Interviewer: The starting design is an 89-residue minibinder against the flagellar protein FliJ from Comamonadaceae.

The target's sequence is: MADPRGFNDTLAPVRQRAQWQLDEALAKLAGLCTQLGAARHTLTALEQRAREQAAHAGNAWRTRVDPSLQTRALHFLARVHSEQAAARLRIAELEQHESAARAESVKRQARLESLQRHRDEALGHFIQEQQRKDSVRADDDWLTRNPVTPRRSPP

The binder starts as: SISERKKSLFEFIEEIKRFVERTIDDEEDVEKLLELLDEIAEEVERTEDEEKLIEIFDFLFTLVIYLVDGMSVPEIVKKARKRLEEIEE

A model of the two together, with the target as the first chain:
């Protein structure tokens, strides 16, 4: 493995900042996904409560007609409808925010990967240049020890 | 009694009509639902079978659940007419 001693990674601060920005974007996305899951769970729970109330009213009506019970059950279902409408609006808002956060995460990931590629290319060039300098130094040492040796051009 | 159940069902149908008028924006959809509810009321009037009245009551709550859950009105009407045919048999 090539020895990178002496490599000057001038963009390391920029790459570190890009990493922090990606981490922040991923944390925001994760938070939005959690909120969206909770909001969807709330909507599902409301739907189940509505079914349970309808079943309860149906069972009670089967044994005895009670007009006040059916009116209360319908008022409850009307309230559930209002709560479901609010939950659907919140889900739509969160879905919009999640979509934007996901796009930002992709953008930040691509930026970080570009900076990592640039560093890898710069490191590769540095290692190649060090190998060239070592070869020239070895040739100079050989020429100094053998002064009668004809001059050589490096490749 | 059958008479008490019919009275309760007619009152419930009227309450559902008011719910529909408050919650559905599309006037054509409201008309379709009100027409459906009138058809159900006609079946209630014709029926002298207590068990069929109970089935109609349960189905009316199912319709309200469909509305609350946001099912499309064409789908609600389709399901409702199929269910009414089953009850009449």
């Amino acid at each position: 493995m090539a020895d990178p001693r002496g490599f000057n990674d001038t963009l390391a601060p920029v790459r570190q900042r890009a990493q922090w920005q990606l981490d922040e974007a991923l944390a925001k996305l994760a938070g939005l996904c959690t909120q969206l899951g909770a909001a969807r769970h709330t909507l599902t729970a409301l739907e189940q409560r509505a079914r349970e109330q309808a079943a309860h009213a149906g069972n009670a009506w089967r044994t005895r007609v009670d007009p006040s019970l059916q009116t209360r059950a319908l008022h409850f279902l009307a309230r559930v409808h209002s709560e479901q409408a609010a939950a659907r609006l919140r889900i739509a808002e969160l879905e919009q925010h999640e979509s934007a956060a996901r796009a930002e995460s992709v953008k930040r990931q691509a930026r970080l990967e570009s900076l990592q590629r640039h560093r890898d290319e710069a490191l590769g060039h540095f290692i190649q240049e060090q190998q060239r300098k070592d070869s020239v130094r070895a040739d100079d040492d050989w020429l100094t020890r053998n002064p009668v040796t004809p001059r050589r051009s490096p490749p | 009694s059958i008479s008490e159940r019919k009275k309760s069902l007619f009152e419930f149908i009227e309450e559902i009509k008011r719910f529909v008028e408050r919650t559905i924006d599309d006037e054509e959809d409201v008309e379709k639902l009100l027409e459906l509810l009138d058809e159900i009321a006609e079946e209630v009037e014709r029926t002298e079978d207590e068990e069929k009245l109970i089935e109609i009551f349960d189905f009316l709550f199912t319709l309200v659940i469909y509305l609350v859950d946001g099912m499309s009105v064409p789908e609600i009407v389709k399901k409702a007419r199929k269910r009414l045919e089953e009850i009449e048999e």

How does it sit?

Designer: Its helices 1 and 3 lie against a mostly helical surface. Binder Arg5, Ser8, Leu9, Ile54 and Phe57 gather around target Trp61, while binder Phe61, Val64, Ile65 and Val68 cover target Leu77. All structures and binding effects here are computed, not measured.

Interviewer: What does D69N, on helix 3, do?

Designer: D69N is predicted to improve binding. The aspartate forms a salt bridge with target Arg51 but sits near the negative Glu47. Asparagine gives up that bridge, rests against target Glu47, and hydrogen-bonds to Gln84 and, through its backbone, Arg88. Less repulsion and new bonds probably outweigh the loss. This mutant becomes the template, the design that further mutations build on.

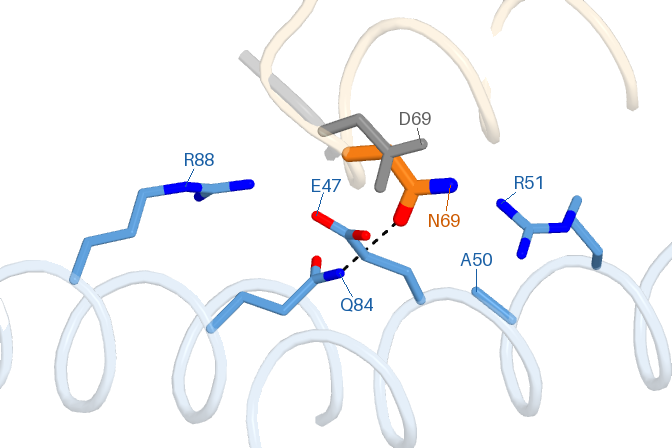
D69N, old side chain gray and new orange, with target Glu47, Arg51, Gln84 and Arg88 in blue. Only one of the repeated predictions is pictured each time, with dashes for its possible hydrogen bonds; the discussion ignores those that don't recur across predictions.

Interviewer: What about E15L/I65F, on helices 1 and 3?

Designer: The pair is expected to hurt badly. In the template, binder Glu15 hydrogen-bonds to target Thr71, and binder Ile65 fits among target Ala50, Arg51, Ala54 and Leu77. The mutant cannot be placed reliably, so its contacts are unknown. A crowded ring or a lost hydrogen bond could be responsible.

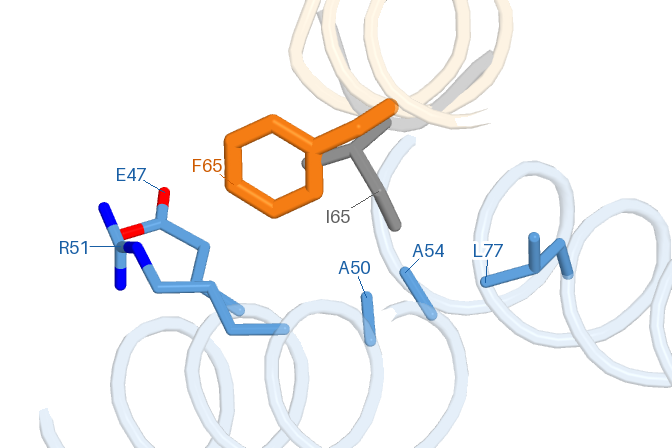
I65F with target Ala50, Arg51, Ala54 and Leu77.

Interviewer: And E15D alone?

Designer: Predicted binding stays about the same. The shorter acid loses the hydrogen bond to target Thr71 and leans on Leu74 instead, which suggests that bond is dispensable. The template keeps Glu15.

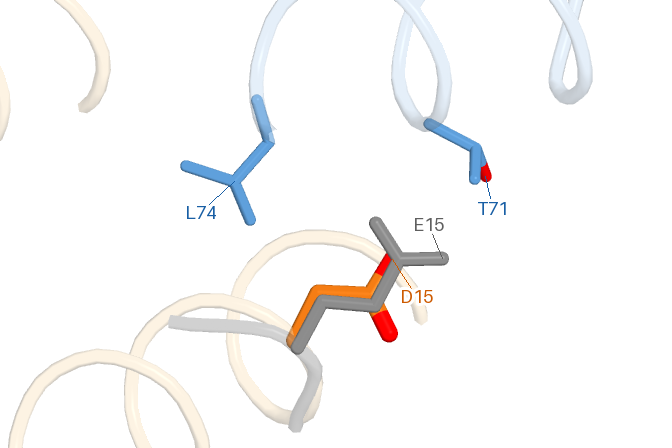
E15D beside target Thr71 and Leu74.

Interviewer: How does D58E, on helix 3, fare?

Designer: It is expected to make little difference. Either acid forms a salt bridge with target Arg62, so the extra length seems to add nothing, and it is not adopted.

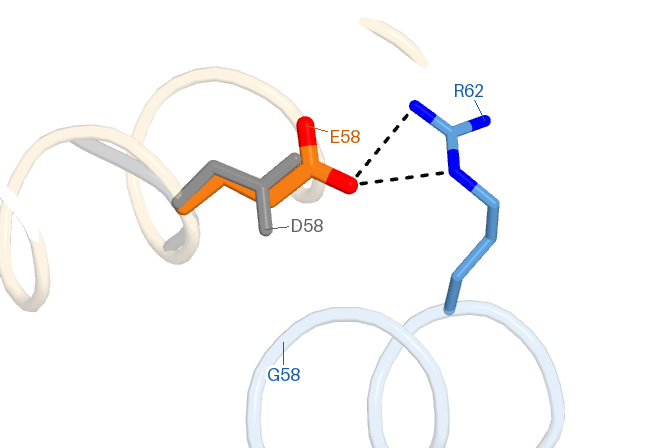
D58E near target Gly58 and Arg62.

Interviewer: What comes of S8A/S72P?

Designer: Binding is predicted to hold steady, and neither mutation is kept. On helix 1, alanine loses the serine's side-chain hydrogen bonds to target Trp61 and Gln70 but retains the backbone bond to Gln70. Binder position 72, in a loop, has no consistent contact with the target as either residue.

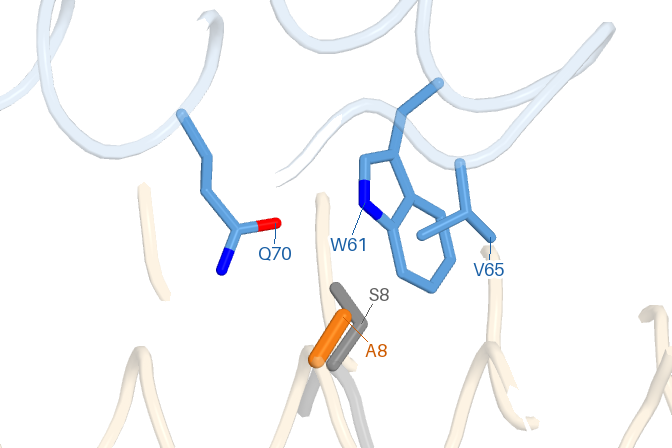
S8A with target Trp61, Val65 and Gln70.

Interviewer: And I54R, on helix 3?

Designer: I54R is predicted to impair binding. Like isoleucine, arginine lies against target Trp61 and Arg62, but it brings a positive charge close to Arg62, whose salt bridge with binder Glu51 disappears. Repulsion is the likely cause, and the template keeps Ile54.

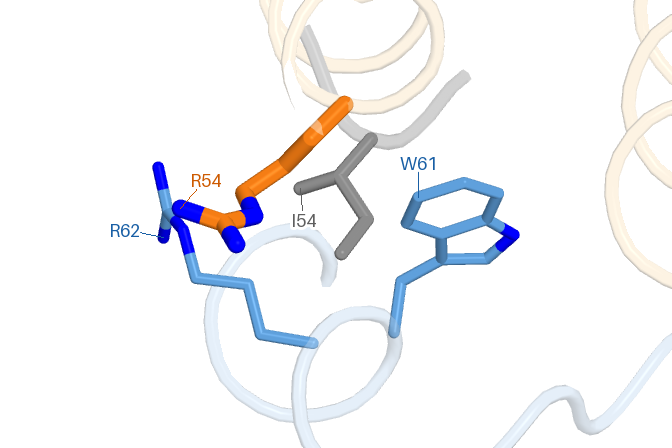
I54R beside target Trp61 and Arg62.

Interviewer: What happens with F57S/V68S, on the same helix?

Designer: Little change in binding is expected. Binder Phe57 touches target Gly58, Trp61 and Gln70, whereas serine reaches only Trp61. Binder Ser68 trades valine's packing against target Leu77 and His81 for hydrogen bonds to His81 and Gln84. Binder Ser8, Glu51 and Phe61 also lose contacts. The new bonds may compensate, but the template is unchanged.

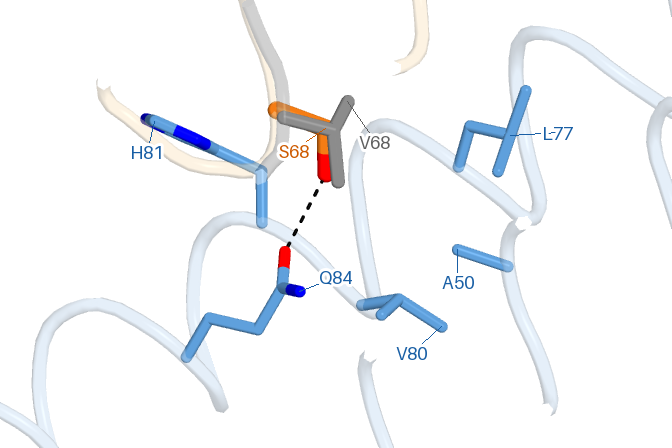
V68S with target Leu77, Val80, His81 and Gln84.

Interviewer: How about T23L/D58N?

Designer: This pair is expected to help, and both join the template. On helix 1, leucine replaces threonine against target His81, offering the ring more nonpolar surface. Binder Asn58 gives up the salt bridge to target Arg62 and only grazes Gly58. That bridge appears unnecessary, though neither mutation can be credited alone.

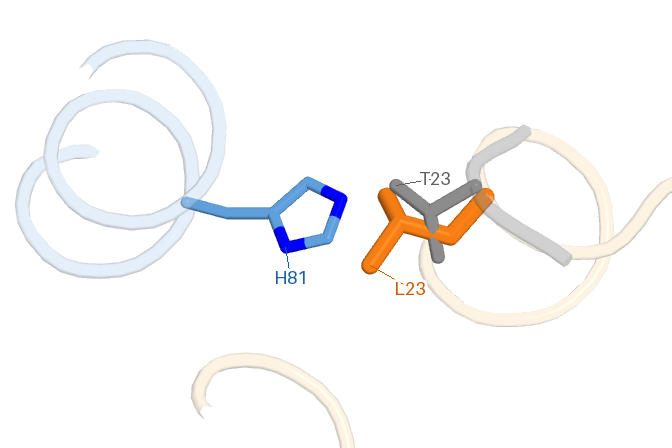
T23L beside target His81.

Interviewer: What does R5Y/L67N do?

Designer: It is predicted to impair binding severely and is dropped. Binder Arg5, on helix 1, hydrogen-bonds to the backbone of target Trp61 and Arg62, while binder Leu67, on helix 3, just brushes target His81. Losing the arginine seems the likelier problem, but the mutant's modelled position is too uncertain to tell.

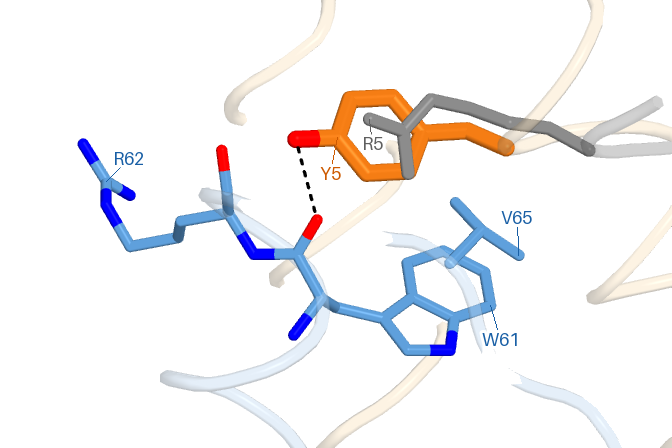
R5Y with target Trp61, Arg62 and Val65.

Interviewer: And E11D/I65L?

Designer: No real shift in binding is predicted, so the template stands. Binder Glu11, on helix 1, hardly reaches target Pro67 and Gln70, and aspartate makes no lasting contact. Binder Leu65 meets target Ala50, Arg51, Ala54 and Leu77 just as isoleucine does, in keeping with their equal size.

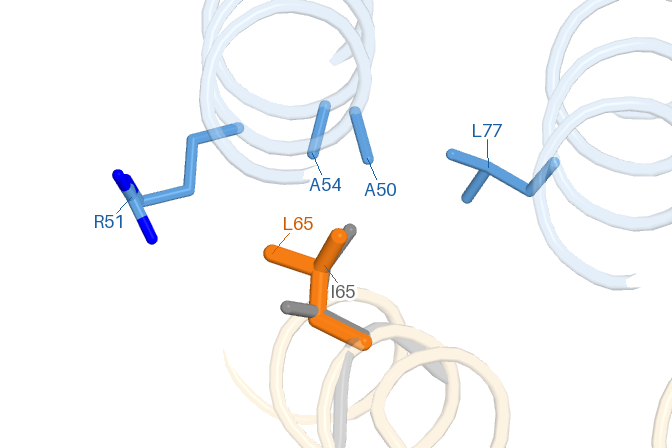
I65L among target Ala50, Arg51, Ala54 and Leu77.

Interviewer: What about F61M, on helix 3?

Designer: F61M is predicted to improve binding and enters the template. Methionine keeps the contacts with target Ala54 and Ala57 and gives up Ala73 and Leu77, while binder Phe57 gains contact with target Ala57. A flexible chain may fit over these small alanines more easily, letting the nearby ring settle.

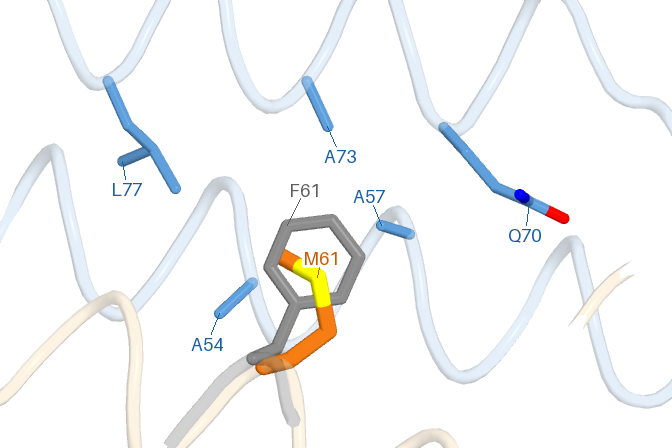
F61M with target Ala54, Ala57, Ala73 and Leu77.

Interviewer: And M61L at that same position?

Designer: Expected binding is much the same. Leucine also covers target Ala54 and Ala57, although binder Phe57 loses its contact with that second alanine. An aliphatic chain here may therefore matter more than the ring's extra contact. Methionine stays.

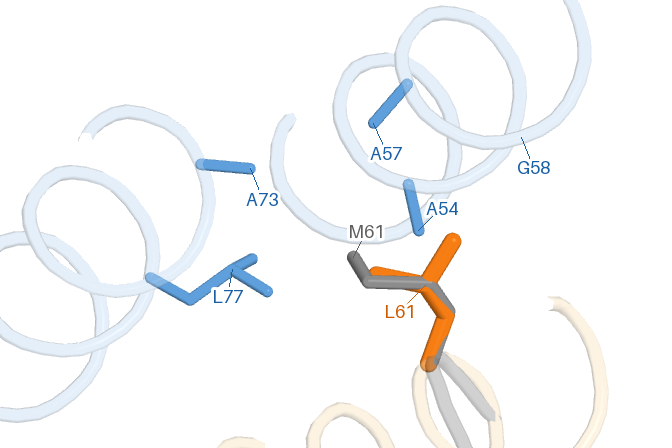
M61L with target Ala54, Ala57 and Gly58.

Interviewer: How does V64I/G70D turn out?

Designer: It is predicted to leave binding about level. On helix 3, isoleucine touches target Leu74 and Leu77 as valine does, and binder Asp70, in a loop, adds a salt bridge to target Arg88. Binder Phe19 replaces Phe12 against target Leu74, while binder Ile65 and Asn69 lose some packing. Gains and losses may cancel, and neither mutation is kept.

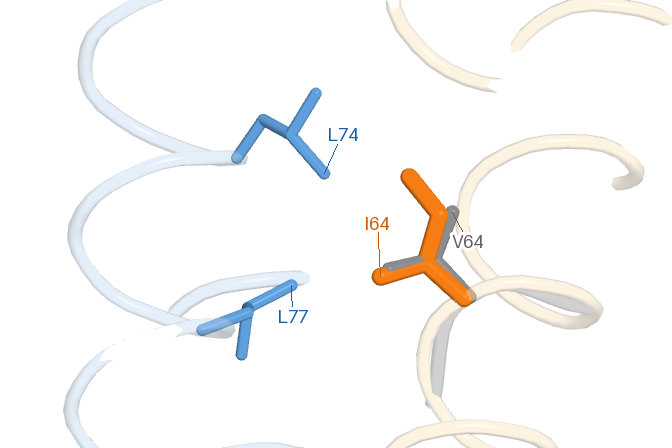
V64I beside target Leu74 and Leu77.

Interviewer: What does F57L do?

Designer: F57L is expected to hurt greatly, so phenylalanine stays. Leucine still touches target Trp61 and Gln70 but loses Ala57 and Gly58. Binder Ser8 loses its backbone bond to target Gln70, and binder Met61 leaves target Ala57. The ring may brace this region, yet serine here is tolerated alongside V68S in an earlier template. The contacts don't fully explain the difference.

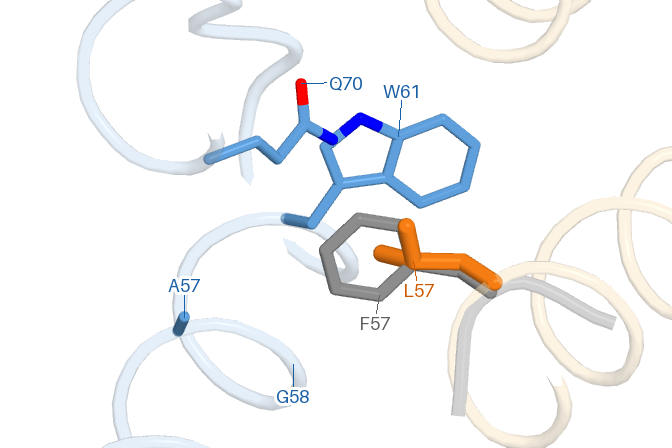
F57L with target Ala57, Gly58, Trp61 and Gln70.

Interviewer: And R5E?

Designer: The charge reversal is predicted to impair binding sharply and is discarded. Glutamate still lies against target Trp61 and Val65, but cannot donate arginine's hydrogen bonds to the backbone of Trp61 and Arg62. Binder Ser8 also loses its bond to that tryptophan. Packing alone appears insufficient here.

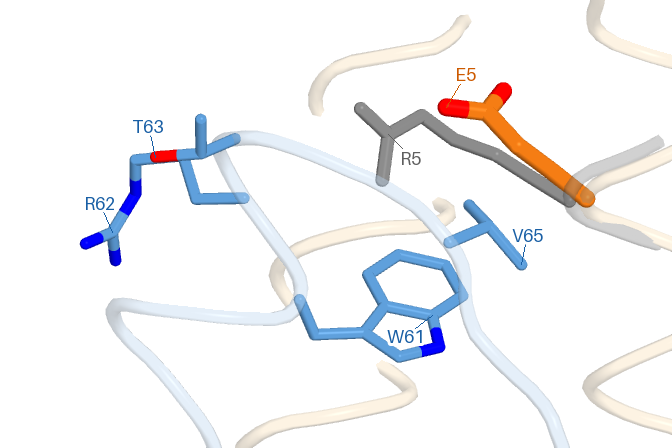
R5E near target Trp61, Arg62, Thr63 and Val65.

Interviewer: What comes of I65V?

Designer: It is expected to help, and the template takes it on. Valine keeps the contacts with target Ala50 and Arg51 but no longer reaches Ala54 or Leu77. Lost contacts don't explain a gain by themselves, but space may be tight. That would fit the neutral mutant carrying leucine here and the poor one carrying phenylalanine.

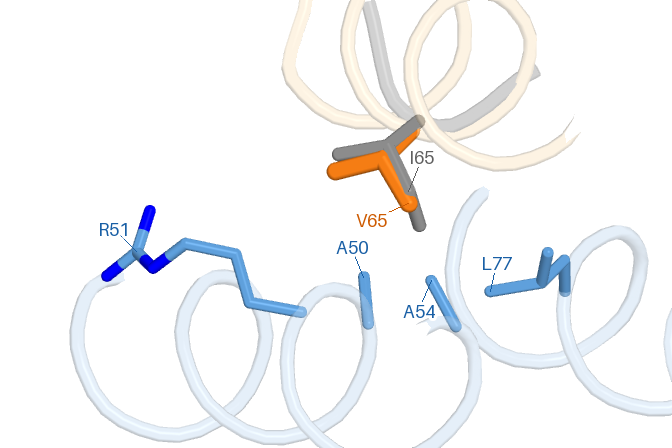
I65V among target Ala50, Arg51, Ala54 and Leu77.

Interviewer: How about I16M, on helix 1?

Designer: Predicted binding hardly moves. Isoleucine rests against target Leu74 and methionine only skims it, so this contact seems to contribute little. The template keeps Ile16.

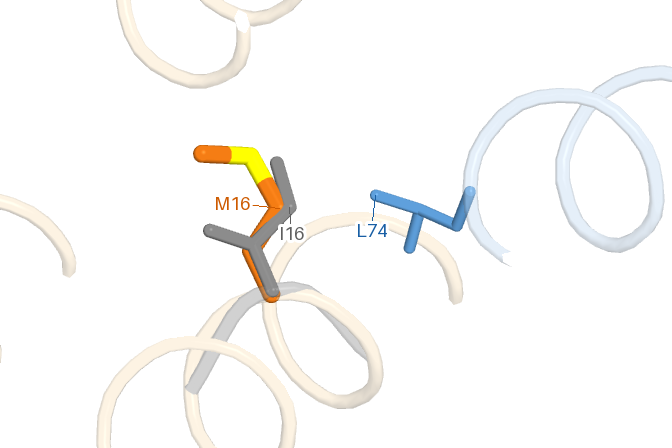
I16M beside target Leu74.

Interviewer: Which design is best overall?

Designer: The one carrying T23L/D58N/F61M/I65V/D69N. It is predicted to bind far better than the start, with a confidently modelled interface.

Its sequence is: SISERKKSLFEFIEEIKRFVERLIDDEEDVEKLLELLDEIAEEVERTEDEEKLIEIFNFLMTLVVYLVNGMSVPEIVKKARKRLEEIEE

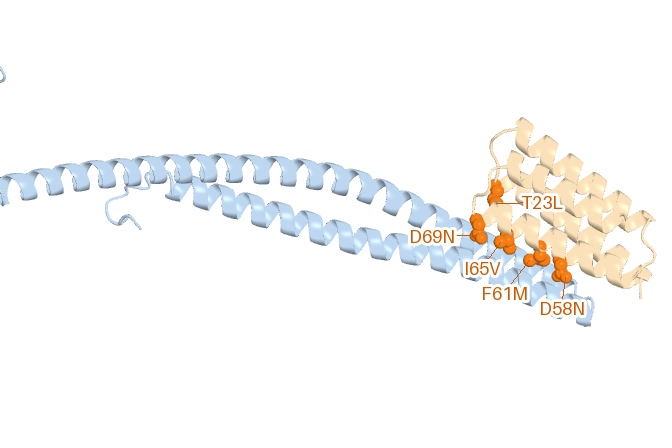
The final complex, target pale blue and binder pale orange, with side chains that differ from the start as orange spheres.

Interviewer: So what does this target want from a binder?

Designer: Around target Trp61 and Arg62, the predictions favor binder Arg5 to hydrogen-bond to the backbone, a nonpolar Ile54, and phenylalanine over leucine at binder position 57. Across the target's alanine-rich stretch, they favor modest aliphatic side chains, with methionine or leucine at binder position 61 and valine at 65. Binder Val64 and Val68 cover target Leu77, and binder Leu23, favored together with Asn58, meets target His81. Near target Glu47, the preference is for a neutral hydrogen-bonding residue, binder Asn69.

They argue against an acid at binder position 5 or 69, a positive charge at 54 and, less certainly, a bulky ring at 65. Fit and the absence of like charges appear to count for more than added salt bridges.